# Mutating a minibinder against a Verrucomicrobiota phosphoesterase

The target is a phosphoesterase from Verrucomicrobiota, possibly a single domain of a larger protein. The binding site consists mostly of loops, with a few strand residues alongside.

Target sequence: MRIAVISDTHDRYPPTLPSRLKEADEIWHLGDVCDPSTLVEFEQLGPPLRVVLGNCDAYAGWPLTLELERAGTRFLLIHVPPALPKTAARRPDVILHGHTHVPRDEVVGGARWLNPGCITRPNRGAPASFAWLTVNPGKRLQWELVRV

Starting binder, 67 residues: SDEEEERWRRLMLEQIEDILKKYETPEQVEKLRRQFEKSQGYEDPELRKKAEELFEKYKEKNRKKAQ

Modelled complex:
Amino acid sequence: MRIAVISDTHDRYPPTLPSRLKEADEIWHLGDVCDPSTLVEFEQLGPPLRVVLGNCDAYAGWPLTLELERAGTRFLLIHVPPALPKTAARRPDVILHGHTHVPRDEVVGGARWLNPGCITRPNRGAPASFAWLTVNPGKRLQWELVRV
Amino acid sequence: SDEEEERWRRLMLEQIEDILKKYETPEQVEKLRRQFEKSQGYEDPELRKKAEELFEKYKEKNRKKAQ
């Protein structure tokens, strides 16, 4: 399955972005939407849209964190990058986060930490970006950063 | 490290308070509290204590506005 991962849209996005995501199996937004009306176009694409709260968000329908399992991989979706749990049994395999506006892909503390970057205002000279996450049974997780 | 954990606690509390400032009812505050209780942050005693103080502060503030 192929998941579109976006974050930190902050009230706007390039007009072509929704059409680039319509073929996704799911769309995951890692927070800082700000105005929830800016997600209407993504909600209408067809793929399930999952959103976690960032700092500028207040919509009561979005969770603070979201734990998901796809093809045997445990994901934690959270806006602010967490400290790892002390027990390995609770530790996710993959942490997807936003907040920093900088892409990330590294292994720390036995988990893979992924950030798709920011759609509208990247930091530290990074390009504006989102990512494709590919998850299949018995295969390595694939992460592809895409400039917008 | 202890510095990474303290930074994480600070960022989480800032996020929680940023959200709480936008709420207008005690019910909204309580919904966020229940989501925090399910999160990995709830396992940290220092973060839990400080977050619970924020939830009570904003629940009371919004109770007065609802009257």

The binder's first helix lies along the target's L53 to A58 and V80 to A83. Its second helix meets the target's A60, P63 and L64, and a loop follows. Every structure and binding effect here is computed, not measured. Each mutant is built from the running best and compared with it, beginning with the starting binder.

1. The binder changes E to S at position 14, D to S at 18 and I to L at 19, which is predicted to destabilize the complex greatly. In this stretch of the first helix, S14 gives up a faint contact with the target's N55. S18 hydrogen-bonds to that residue's backbone but no longer rests against it, while L19 still meets the target's L53. No single mutation can be blamed.

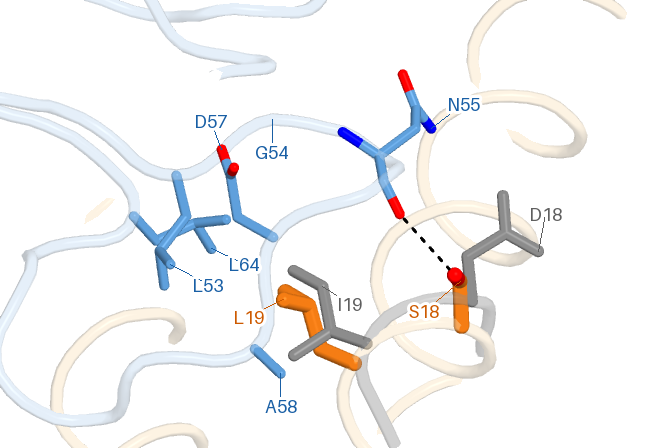
I19L and D18S near target L53, N55 and A58, with old side chains gray, new ones orange and target residues blue. Each close-up shows one of several predicted models, with close polar atoms joined by dashes; the description keeps to bonds found in a majority of the models.

2. With L to N at position 11, I to R at 19 and F to V at 36, the mutant underperforms badly in silico. The binder shifts: residue 11 moves from the target's V80 to P82, R19 hydrogen-bonds to the target's L53 backbone, and V36 only grazes target L64. Making two hydrophobic side chains polar may be costly, but the effects are entangled.

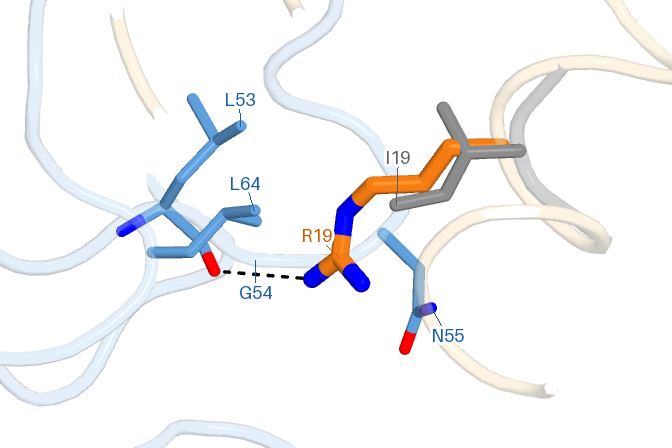
I19R near target L53 and L64, with the old binder laid onto the new pose.

3. I to W at position 19 is expected to reduce affinity sharply. Isoleucine sits against the target's L53, whereas the tryptophan mutant cannot be placed reliably. The large ring probably does not fit.

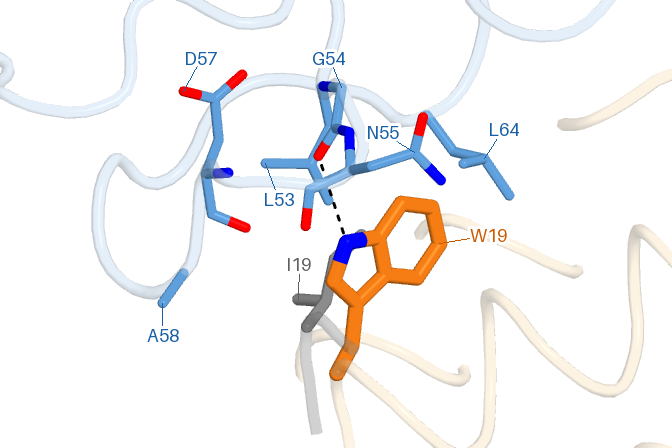
I19W near target L53, A58 and L64.

4. D to L at position 18 is predicted to destabilize the complex severely. Aspartate lies against the target's N55 and hydrogen-bonds to it. Leucine cannot make that side-chain bond and hardly reaches the residue, suggesting that N55 needs a polar partner.

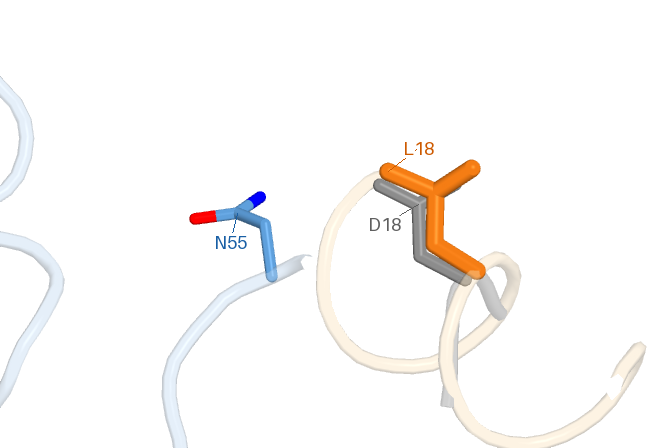
D18L beside target N55.

5. F to N at position 36, in the second helix, underperforms by a wide margin in silico. Phenylalanine only brushes the target's L64, while asparagine bonds to its backbone. However, the binder shifts, and its D18 loses the hydrogen bond to target N55. The ring may help hold the binder's helices in position.

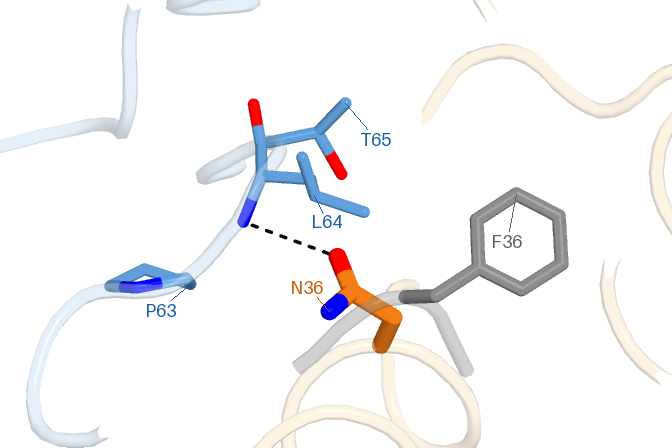
F36N near target P63, L64 and T65, with the old binder laid onto the new pose.

6. Expected affinity falls steeply with L to F at position 11. Leucine rests on the target's V80, but phenylalanine leaves no trustworthy model of the complex. A rigid aromatic ring may be too bulky here.

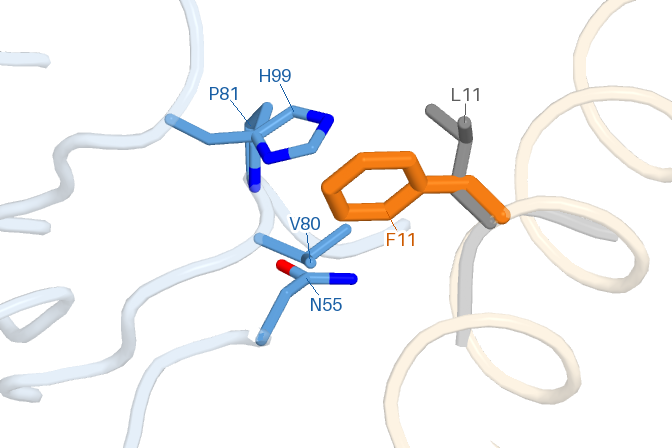
L11F near target V80, P81 and H99, with the mutant laid onto the earlier pose.

7. Q to P at position 40 is predicted to stabilize the complex. This loop residue trades contact with the target's P85 for the hydrophobic strand residue I78. Proline also restricts the backbone, which may steady the loop. The mutant becomes the running best.

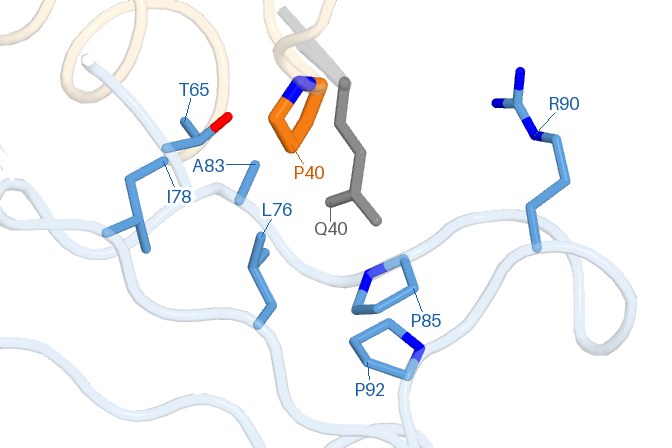
Q40P near target I78 and P85.

8. E to R at position 43 leaves predicted affinity about the same. A salt bridge from the binder's loop to the target's R90 gives way to two neighboring positive charges. The bridge apparently contributes little, and E43 stays.

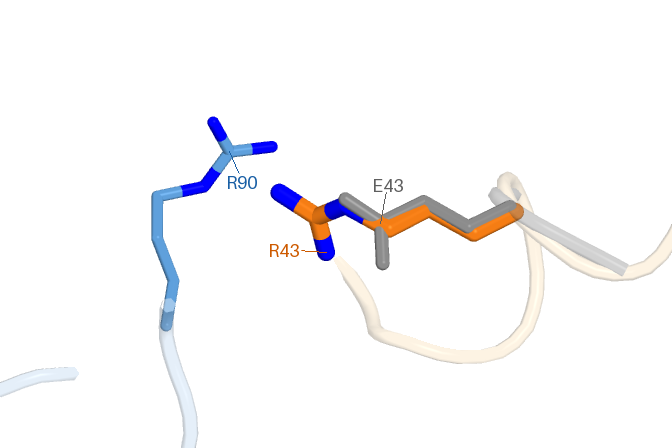
E43R beside target R90.

9. Q to N at position 15, in the first helix, performs on a par with the running best in silico. Glutamine hydrogen-bonds to the backbone of the target's L53 and G54. The shorter asparagine bonds to the target's N55 backbone instead and still touches V80. One polar arrangement seems as good as the other, and the mutation is not kept.

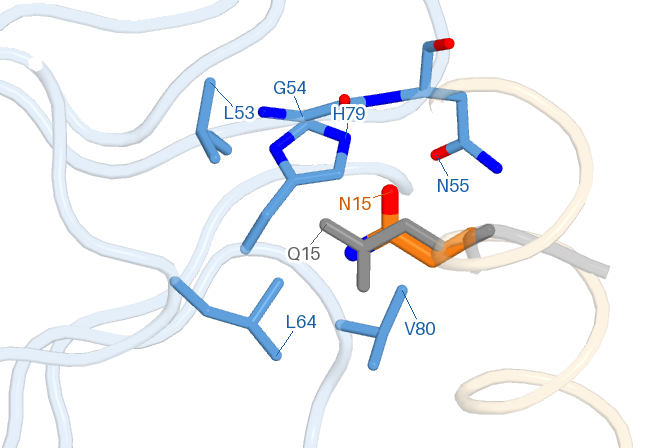
Q15N near target L53, G54, N55 and V80.

10. Q to L at position 15 is expected to enhance affinity. Leucine gives up glutamine's hydrogen bonds but keeps contact with the target's G54, N55 and V80, and adds L64 and H79. The binder's W8 also gains target I78 and V80. Nonpolar packing seems worth more here than hydrogen bonding, perhaps because burying an amide means stripping away its water. This is the new running best.

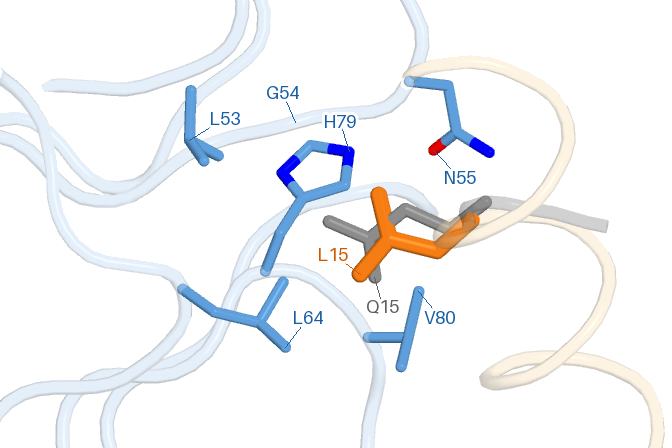
Q15L among target G54, N55, L64, H79 and V80.

11. Combining W to F at position 8, Q to D at 35 and Y to L at 42 outperforms the running best in silico. F8 keeps tryptophan's contacts with the target's I78, V80, P82 and A83. D35 likewise still touches target P63 and bonds to the L64 backbone. L42 settles against the target's L64 and T65, where tyrosine had no lasting contact, and the binder's P40 moves to target T65 and E67. The loop's new seating may explain the gain, though no mutation is isolated. All three carry forward.

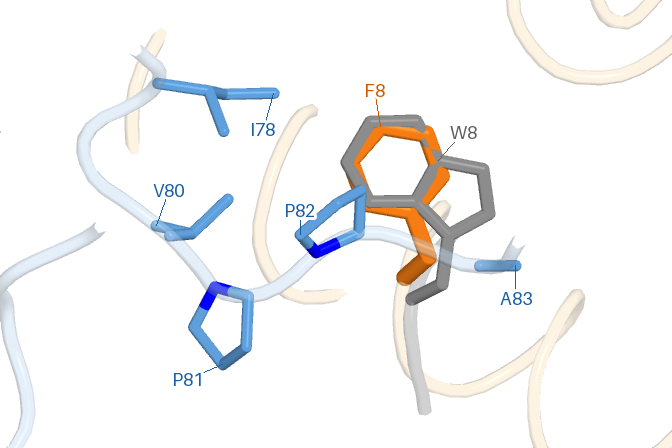
W8F near target I78, V80, P82 and A83.

12. P to N at position 40 is predicted to destabilize the complex. Asparagine hydrogen-bonds to the target's E67, but the backbone bond to target T65 disappears, and the binder's L42 lifts off target L64 and T65. The loop seems better seated with proline.

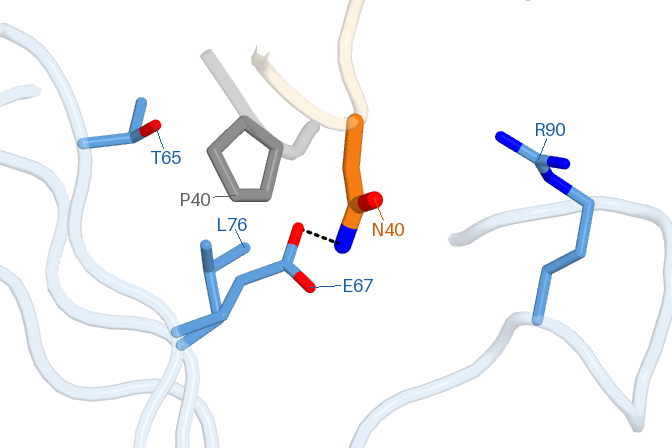
P40N near target T65 and E67.

13. Expected affinity holds roughly steady with E to M at position 4, D to N at 35 and P to D at 40. M4 reaches the target's A83 and W113, and N35 adds bonds to the target's backbone at A60 and W62. D40 preserves the backbone bond to target T65 but puts negative charge beside E67. Gains and losses may cancel, and none of these mutations is kept.

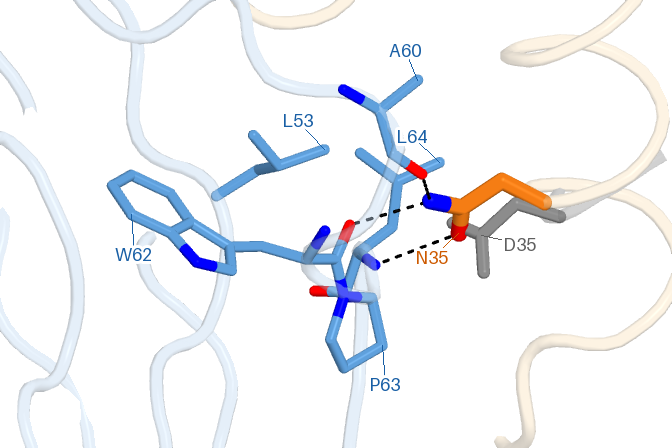
D35N near target A60, W62, P63 and L64.

14. D to Q at position 18 has little predicted effect on the complex's stability. Like aspartate, glutamine touches the target's N55 and hydrogen-bonds to it. Given the leucine result, that bond seems to matter more than the charge. D18 remains.

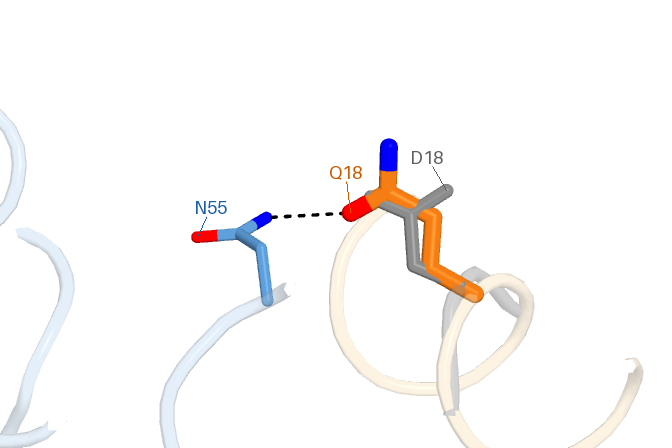
D18Q beside target N55.

15. A mutant with E to A at position 4, K to F at 31 and P to I at 40 underperforms in silico. Residue 4 still skims the target's A83, and residue 31 still meets its A60. I40 lies against target L64 and T65 but lacks the backbone bond to T65, and the binder's L42 loses target L64. This echoes the asparagine mutant at 40, although the other mutations may contribute.

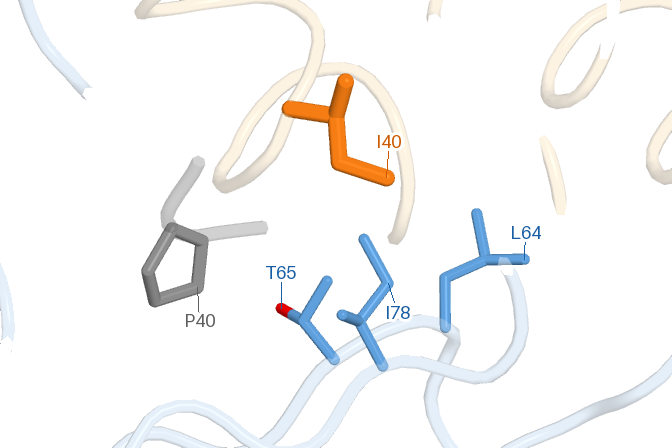
P40I near target L64, T65 and I78, with the old binder laid onto the new pose.

16. R to E at position 7 is expected to leave affinity essentially unchanged. Neither side chain makes lasting contact with the target, which probably explains why reversing the charge matters so little. R7 is retained.

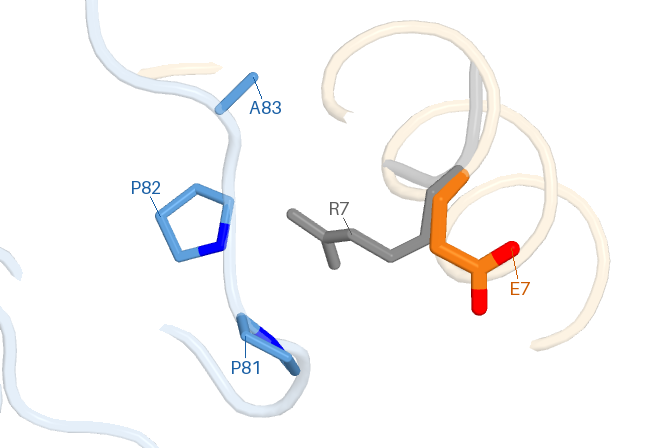
R7E near target P81, P82 and A83.

17. F to V at position 8 is predicted to reduce affinity. Valine keeps the target's P82 and A83 but loses I78 and V80, and the binder's L11 loses target V80 and P81. The smaller side chain seems unable to span this hydrophobic patch.

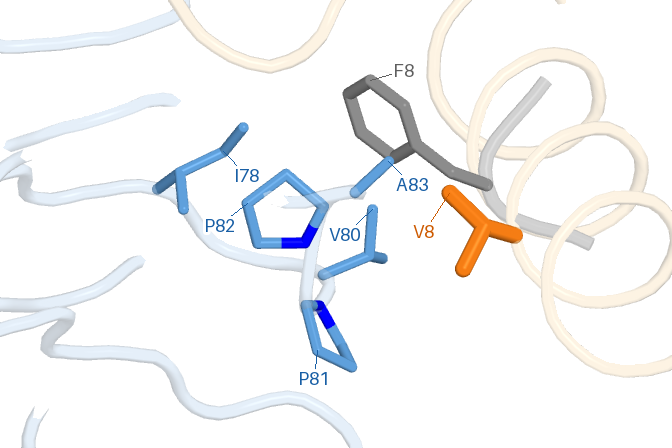
F8V near target I78, V80, P82 and A83.

The best design overall is mutant 11, which carries W8F, Q15L, Q35D, Q40P and Y42L and far outperforms the starting binder in silico.

Final sequence: SDEEEERFRRLMLELIEDILKKYETPEQVEKLRRDFEKSPGLEDPELRKKAEELFEKYKEKNRKKAQ

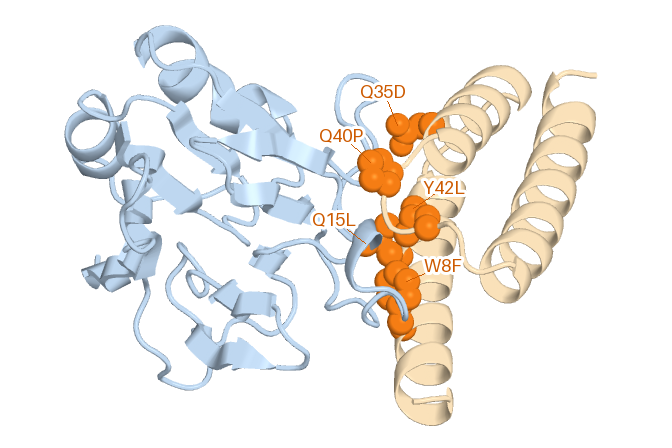
The final complex, with the target pale blue, the binder pale orange and side chains that differ from the start as orange spheres.

Against this target, the predictions favor well-fitted hydrophobic side chains along the first helix. They favor an aromatic residue at position 8 across the target's I78, V80, P82 and A83, leucine at 11 against its V80 and P81, leucine at 15 by its G54, N55 and H79, and isoleucine at 19 against its L53. Position 18 calls for a hydrogen-bonding partner for target N55, either aspartate or glutamine.

Further along, the predictions favor keeping the binder's F36 beside target L64 and a proline at 40, whose backbone bonds to target T65. The binder's D35 and L42 also meet target L64, though their individual worth is unresolved. Charge at positions 7 and 43 seems to matter little. The changes to avoid are bulky rings at 11 or 19, a small side chain at 8, a nonpolar one at 18, and substitutions at 36 or 40 that gain a hydrogen bond while unseating neighboring contacts.